Q: The target is an ArnR1-like winged helix-turn-helix domain-containing protein from Thermoplasmata.

Target sequence: MEVPLPLDRYAYLILTCVHDRGPCKKSDIYDYLGTKGQNVIDELNELIGHHLLEEKGPLMHNTKTISLTEKGNKVLGLMSEIGTEYNNLQDD

Starting minibinder: NDDEELAEEAIKYLKKNIEGGFGKKAMKYFMALAILYLKKGKPEIAKKILKKYYKILVKIEGEEKAKKIIEEAKEKVKEYLKKNQ

Modelled complex:
């Protein structure tokens, strides 16, 4: 999946995944990205720590879910709007 | 001030994505962000965005080049807005 340059690839993709699918497991996010590298794990933890995502305790069998916060949704919307303006500008 | 916080978050994630590659290469991104806030009726935030870009440019390109690059960015933003009145 393409990410609008110059946005953080993992931040945008993680937020998009949770936005499009609703609350989901960390494993669902890793599957969406096709990787579970340390960079992705670190970025997910950072998004939770900045309160763009929210991690709640297990609903069943100790499986935690990740959901998009109001702040996270606004940041994702801003990322999308920036991408639109960026694509409207001519390259030199 | 929710809009200022959101703008700072967007800049933060730009830095991660283009780590070490700011300079003139980032002009289009900062222009896009400034234009977005001008369209939202928030010129004070757009000004802060370009000021932040200038500070970064001074660090990377030096003051003389930073001034030239930021004036180029300002002129391009002005020209874009005239076309889209």
């Amino acid at each position: 999946m393409e990410v609008p340059l110059p946005l953080d690839r993992y931040a945008y993709l993680i937020l998009t995944c949770v936005h499009d699918r609703g609350p989901c497991k960390k494993s669902d996010i890793y599957d969406y990205l096709g990787t579970k590298g340390q960079n992705v794990i670190d970025e997910l933890n950072e998004l939770i720590g900045h309160h763009l995502l929210e991690e709640k305790g297990p609903l069943m069998h100790n499986t935690k879910t990740i959901s998009l916060t109001e702040k996270g949704n606004k940041v994702l919307g801003l990322m999308s709007e920036i991408g639109t303006e960026y694509n409207n500008l001519q390259d030199d | 001030n929710d809009d200022e916080e959101l703008a700072e978050e967007a800049i933060k994630y730009l830095k991660k994505n283009i780590e070490g590659g700011f300079g003139k290469k980032a002009m289009k991104y900062f222009m896009a962000l400034a234009i977005l806030y001008l369209k939202k009726g928030k010129p004070e935030i757009a000004k802060k965005i370009l000021k932040k870009y200038y500070k970064i440019l001074v660090k990377i390109e030096g003051e003389e080049k930073a001034k030239k690059i930021i004036e180029e960015a300002k002129e391009k933003v002005k020209e874009y807005l005239k076309k889209n009145q």

A: Every effect on binding here is a prediction drawn from computed structures, with nothing measured.

Q: Asp2Glu, Leu14Phe and Asn17Leu in the binder: good idea or bad idea for binding?

A: Neither; predicted binding holds about steady. On the binder's first helix, the longer Glu2 makes a salt bridge with target Lys74, and Phe14 adds target Leu7 to its Pro6 contact. Leu17 rests on Leu7 but gives up asparagine's hydrogen bonding to that loop's backbone. Gains and losses may cancel, and the starting design remains the template.

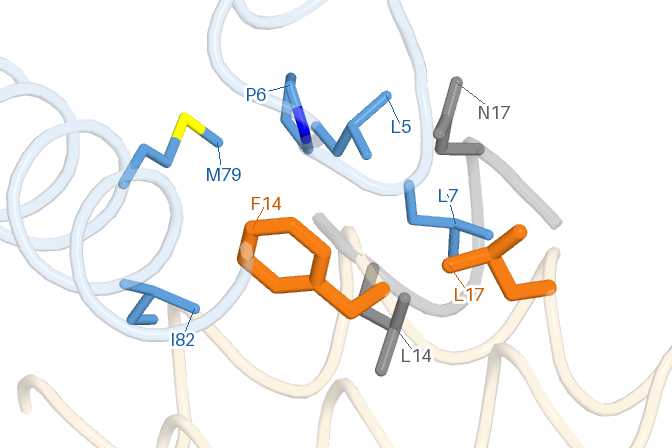
Asn17Leu and Leu14Phe near target Pro6 and Leu7, with the old binder laid onto the new pose; old side chains are gray, new ones orange and target residues blue. Each close-up shows one of several predicted models, with close polar atoms joined by dashes; only those that persist from model to model count as bonds in the text.

Q: Does the variant with Asp2Glu, Ala10Ile and Leu36Val lose affinity?

A: No, it gains predicted affinity and becomes the template. Where Ala10 only grazed the target, Ile10 nestles against its Leu7, Leu78, Met79 and Ile82. Val36, on the second helix, trades target Glu85 for Ile82, and Glu2 again pairs with Lys74. Filling a hydrophobic patch is a plausible cause, though no edit is tested alone.

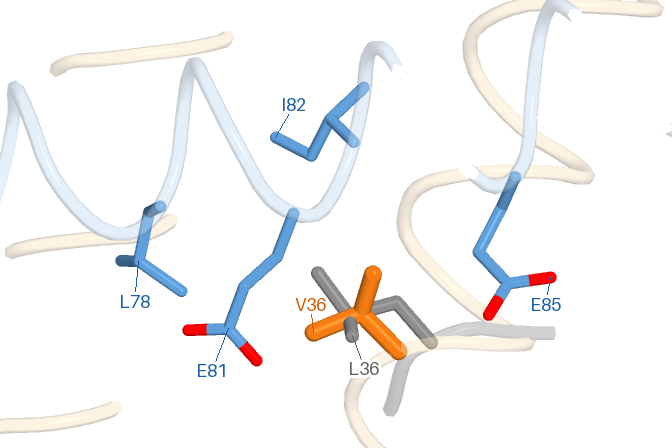
Leu36Val beside target Leu78, Glu81, Ile82 and Glu85.

Q: Will the target be bound less tightly after Tyr29Phe and Met31Phe?

A: No, about equally tightly in the prediction, so the template stays. Phe29 keeps tyrosine's contacts with target Pro6 and Tyr86 and adds Leu7 and Ile82, while Phe31 only brushes the Leu89 that methionine lay against. The hydroxyl at 29 seems dispensable in this template.

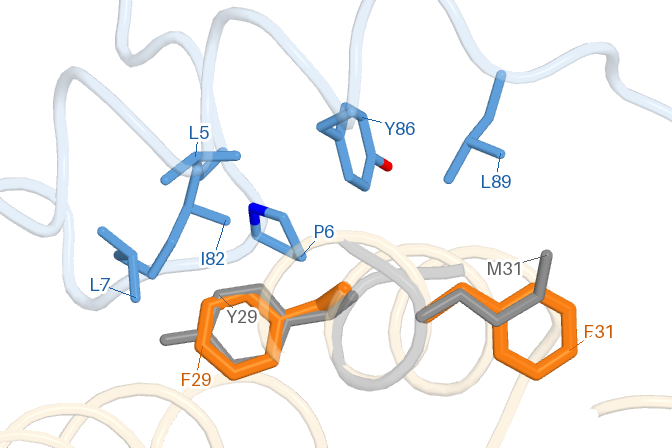
Tyr29Phe and Met31Phe with target Pro6, Leu7, Ile82, Tyr86 and Leu89.

Q: With Ile10Tyr and Ile35Phe, does the binder hold on as well as before?

A: No, it is predicted to hold on less well. Tyr10 loses target Leu7, Phe35 loses target Leu89, and the binder shifts, breaking its salt bridges from Lys16 to Asp8 and Lys28 to Asp91. The rings may be too bulky for places that suit isoleucine.

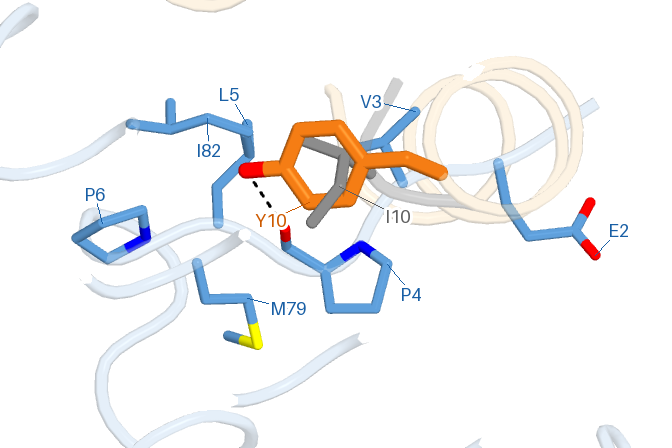
Ile10Tyr among target Pro6, Met79 and Ile82.

Q: Any binding penalty from Asn17Phe, Phe22Gln and Leu33Phe?

A: None; the models show a bonus, and this becomes the template. Phe17 lies against target Pro6 instead of hydrogen-bonding to its backbone. Phe33 keeps leucine's contact with target Ile82, and loop position 22 has no lasting target contact either way. Binder Tyr13 also gains a hydrogen bond to target Glu43. Broader nonpolar surfaces may help, but the credit can't be divided.

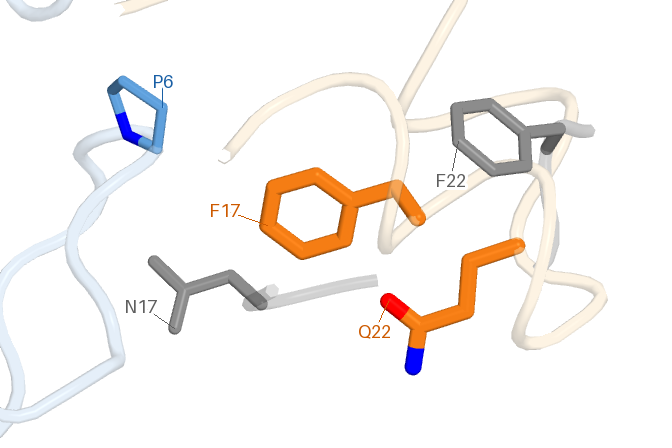
Asn17Phe and Phe22Gln with target Pro6, the old binder laid onto the new pose.

Q: Where does the variant with Ala32Asn, Val36His and Tyr80Val stand relative to the template?

A: Far behind in the prediction, with no reliable bound arrangement. In the template, Ala32 sits against target Glu85 and Tyr86, Val36 against Glu81, Ile82 and Glu85, and the fourth helix's Tyr80 against Asn88 and Leu89. Larger polar residues at 32 and 36 could hold the helices apart, though there are no trustworthy new contacts to check.

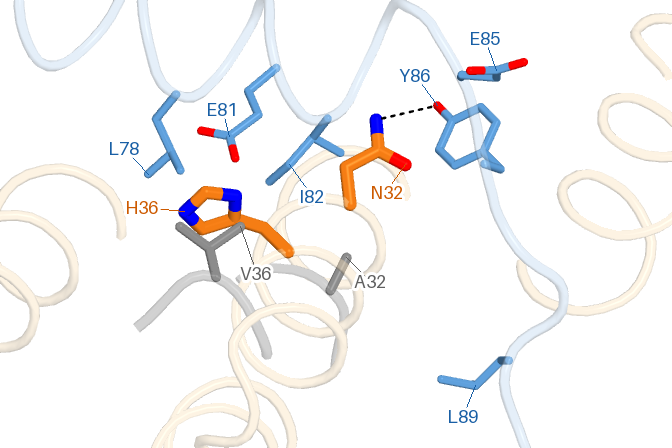
Val36His and Ala32Asn facing target Glu81, Ile82, Glu85 and Tyr86.

Q: Ile10Phe, Leu14Lys and Lys28Gln: good idea or bad?

A: Bad; predicted binding drops. Phe10 touches more of the target, adding Val75 and Met79, and Lys14 forms a salt bridge with target Asp8. But Gln28 swaps lysine's hold on target Leu89 for a hydrogen bond to Gln90, and binder Glu9 loses its bond to target His50. As with tyrosine, a ring at 10 may unsettle its neighbors.

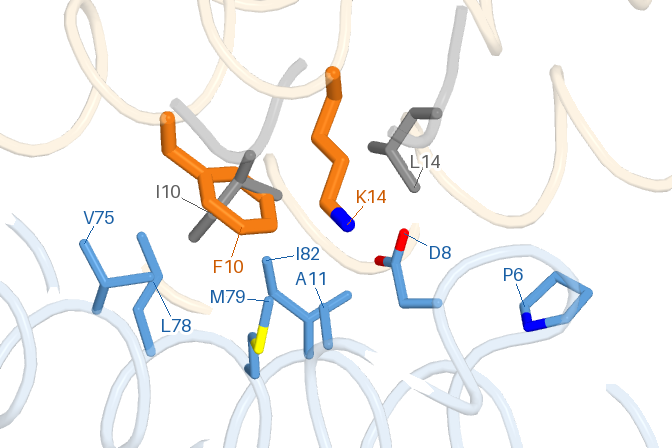
Ile10Phe and Leu14Lys near target Asp8, Val75, Leu78, Met79 and Ile82.

Q: Does the Leu6Tyr, Phe17Val and Phe33Val variant lose affinity?

A: Yes, predicted affinity is lost. Tyr6 adds target Lys71 and Val75 to leucine's Lys74 and Leu78, while binder Glu2 stops leaning on Lys74. The valines still reach target Pro6 and Ile82, but presumably cover less of them than the rings do.

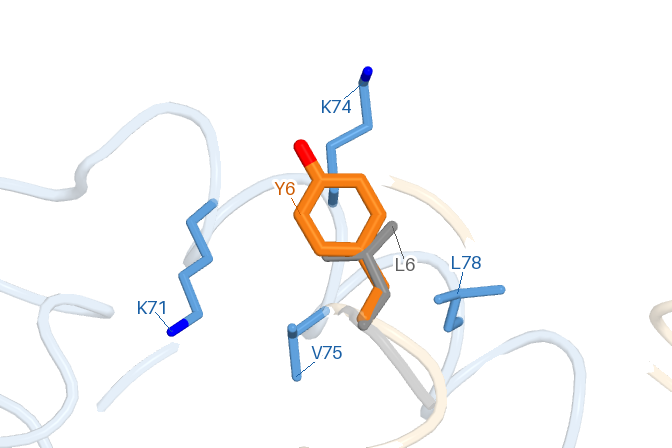
Leu6Tyr against target Lys71, Lys74, Val75 and Leu78.

Q: Will the target be bound less tightly after Lys28Trp, Tyr29Phe and Lys40His?

A: Yes, much less tightly, the models suggest. Trp28 still lies on target Tyr86 and Leu89 but drops the hydrogen bond to Leu89's backbone. Phe29 loses a bond to target Leu5's backbone, and His40 turns a salt bridge with target Glu81 into a hydrogen bond. Tyr29Phe was tolerated earlier, so losing the lysines looks more costly, although the template has since changed.

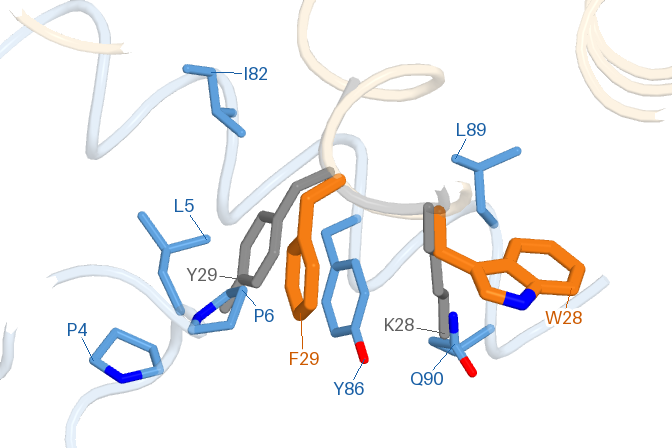
Tyr29Phe and Lys28Trp near target Leu5, Pro6, Tyr86 and Leu89.

Q: With Phe33Tyr, Tyr37Phe and Tyr80Phe, does the binder hold on as well as before?

A: No, its predicted hold is far weaker. Each ring keeps its target partners: Ile82 for 33, Leu78 for 37, and Asn88 and Leu89 for 80. Elsewhere, binder Tyr13 loses its bond to target Glu43, and binder Glu2 nears the like-charged target Glu70. The contacts at the edited sites don't explain so large a drop.

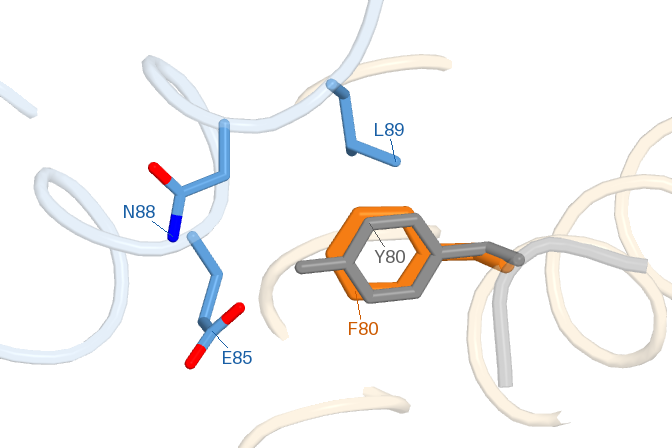
Tyr80Phe beside target Glu85, Asn88 and Leu89.

Q: Any penalty from Phe33Tyr and Tyr80Phe together with Val36Thr?

A: Yes, a large predicted penalty. Thr36 keeps target Glu81 but lets go of Ile82 and Glu85. Tyr33 adds target Leu78, and Phe80 keeps its partners. This variant shares two edits with the previous one, so a hydroxyl in the hydrophobic patch at 33, or its absence at 80, may be costly.

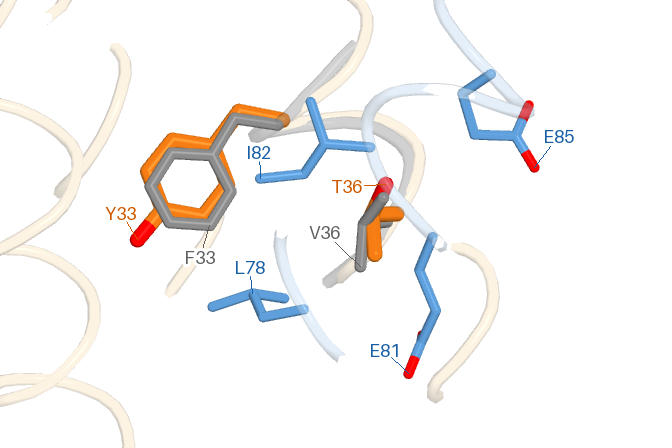
Val36Thr and Phe33Tyr facing target Leu78, Glu81, Ile82 and Glu85.

Q: Where does the Glu9Ala, Tyr13Phe and Ala32Arg variant stand against the template?

A: Far behind; the models find no convincing way for it to dock. Ala9 cannot make glutamate's salt bridge to target Lys71 or its hydrogen bond to His50, and Phe13 lacks the hydroxyl for bonding to target Glu43. Arg32 puts a long chain where alanine fits against target Glu85 and Tyr86. Any of these could be responsible.

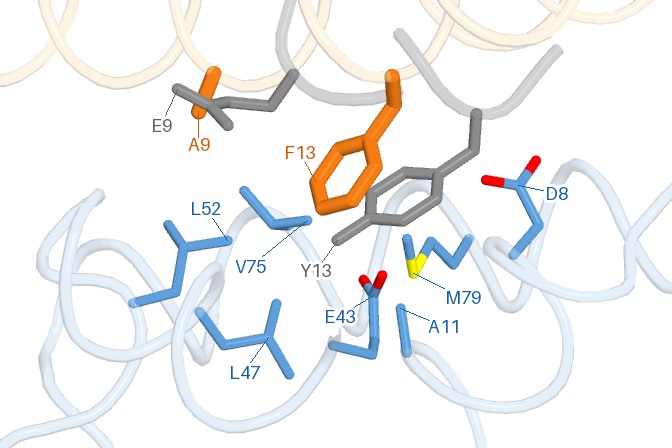
Tyr13Phe and Glu9Ala near target Ala11, Glu43, Leu52 and Val75.

Q: Leu6Lys and Tyr13Gln: good idea or bad?

A: Bad; computed affinity falls. Lys6 loses target Leu78 and places a positive charge beside target Lys74. Gln13 makes only glancing contact, whereas tyrosine lies against target Ala11 and Met79 and bonds to Glu43. Both edits remove nonpolar surface, which probably matters here.

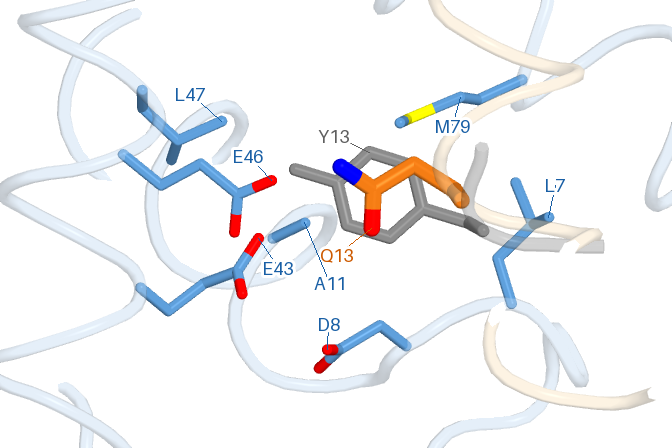
Tyr13Gln among target Leu7, Ala11, Glu43, Glu46 and Met79.

Q: Does the Leu14Ile and Met27Ala variant lose affinity?

A: No, it is predicted to gain affinity, and it becomes the template. Leu14 had no consistent partner in the previous template, but Ile14 meets target Leu7. Binder Ile10 also reaches Leu7, and Tyr29 bonds to its backbone. A closer fit around that loop residue may explain the gain. Position 27 stays clear of the target, though an indirect effect is possible.

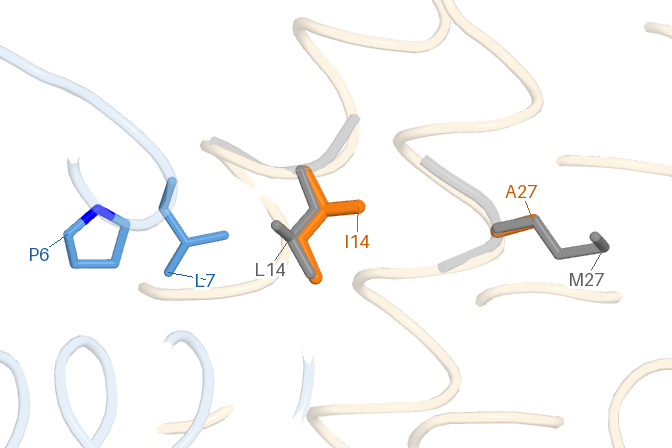
Leu14Ile and Met27Ala with target Pro6 and Leu7.

Q: Will the target be bound less tightly after Tyr37Met, Lys59Glu and Glu61Lys?

A: No, about equally tightly by prediction, and the template is unchanged. Met37 only skims target Leu78, where tyrosine rests, so that contact seems minor. The two charge reversals lie on the third helix, which is not in steady contact with the target at either position.

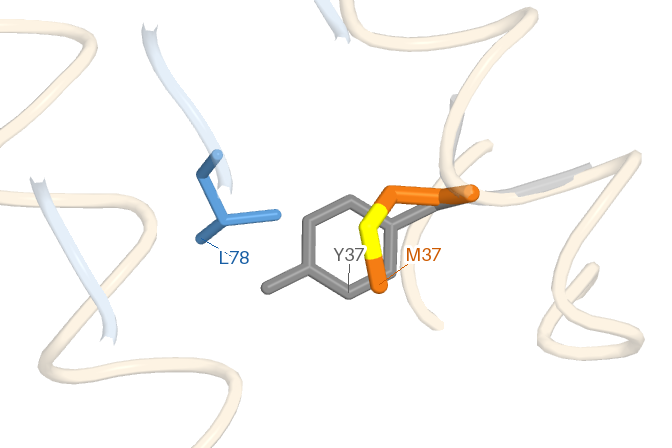
Tyr37Met beside target Leu78.

Q: With Glu2Arg, Lys28His and Ala32Gln, does the binder hold on as well as before?

A: No, it is predicted to do far worse, with no dependable placement on the target. Arg2 would face target Lys74 with a like charge. His28 replaces a lysine that bonds to the backbone of target Tyr86 and Leu89 and pairs with Asp91. Gln32 again enlarges the alanine and may crowd the target's helix.

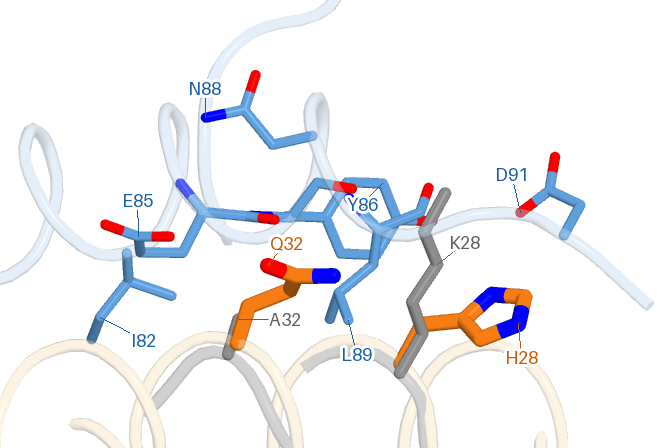
Ala32Gln and Lys28His near target Glu85, Tyr86, Leu89 and Asp91, with the variant laid onto the earlier design's pose.

Q: Any binding penalty from Lys12Glu, Phe17Gln and Phe33Gln?

A: Yes, the models predict one. Glu12 loses lysine's contact with target His50. Gln17 adds target Pro6 and Asp8 and bonds to Leu7's backbone, while Gln33 still touches target Ile82. Binder Ile10, however, slips off Leu7. Polar amides may be poor substitutes for rings on these nonpolar surfaces, even with extra contacts.

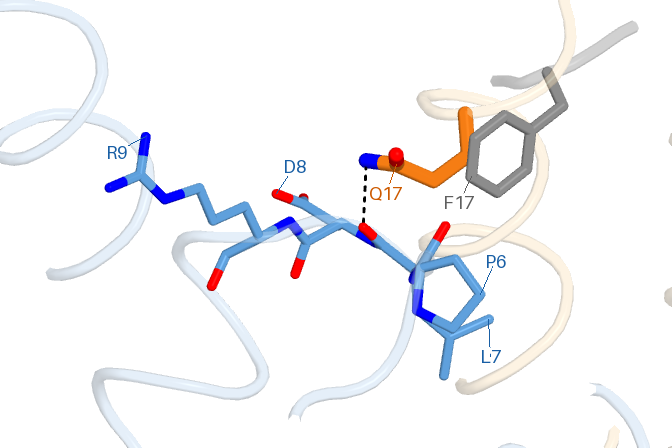
Phe17Gln along target Pro6, Leu7, Asp8 and Arg9.

Q: Where does the Lys16Tyr, Lys28Tyr and Ala32Arg variant stand against the template?

A: Far behind in the prediction, without a credible bound arrangement. The tyrosines remove the charges that pair Lys16 with target Glu43 and Lys28 with target Asp91. Every variant that enlarges Ala32 has this result, suggesting too little room beside target Glu85 and Tyr86, although other edits always accompany it.

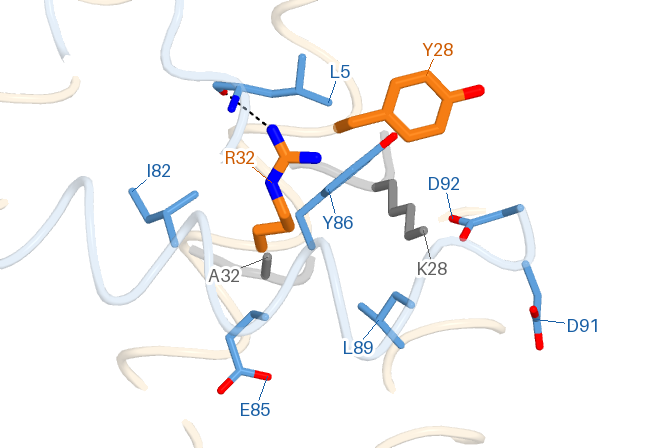
Ala32Arg and Lys28Tyr near target Glu85, Tyr86, Leu89 and Asp91.

Q: Which design is best overall?

A: The template carrying Asp2Glu, Ala10Ile, Leu14Ile, Asn17Phe, Phe22Gln, Met27Ala, Leu33Phe and Leu36Val. Its interface is modeled with confidence, and it is predicted to bind far better than the starting design.

Final sequence: NEDEELAEEIIKYIKKFIEGGQGKKAAKYFMAFAIVYLKKGKPEIAKKILKKYYKILVKIEGEEKAKKIIEEAKEKVKEYLKKNQ

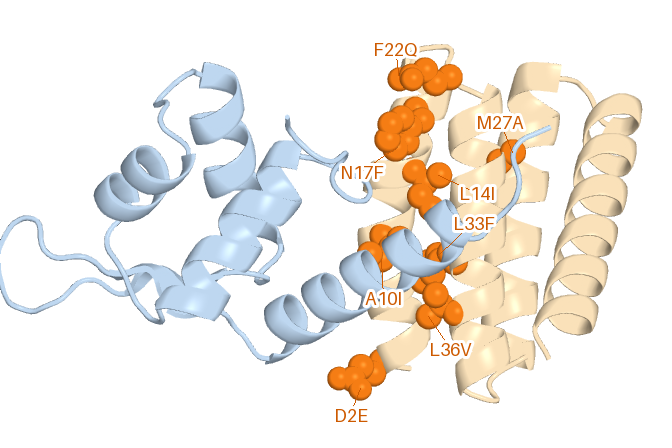
The whole final complex, with the target pale blue, the binder pale orange and side chains that differ from the start as orange spheres.

Q: What does this target want from a binder?

A: The predictions favor a nonpolar center over target Leu7, Leu78 and Ile82: binder Leu6, isoleucine at 10 and 14, phenylalanine at 17 and 33, and valine at 36, with a small alanine at 32.

Around that center, they favor matched charges and hydrogen bonds. Binder Glu2 and Glu9 meet target Lys74 and Lys71, Tyr13 and Lys16 meet Glu43, Lys40 meets Glu81, and Tyr80 meets Glu85. Binder Lys28 engages both Asp91 and the backbone at the end of the target's helix.

They disfavor enlarging 32, rings at 10, polar groups at 33 or 36, and replacing Glu9, Tyr13 or Lys28. Because the edits come in groups, each single-position preference remains an inference.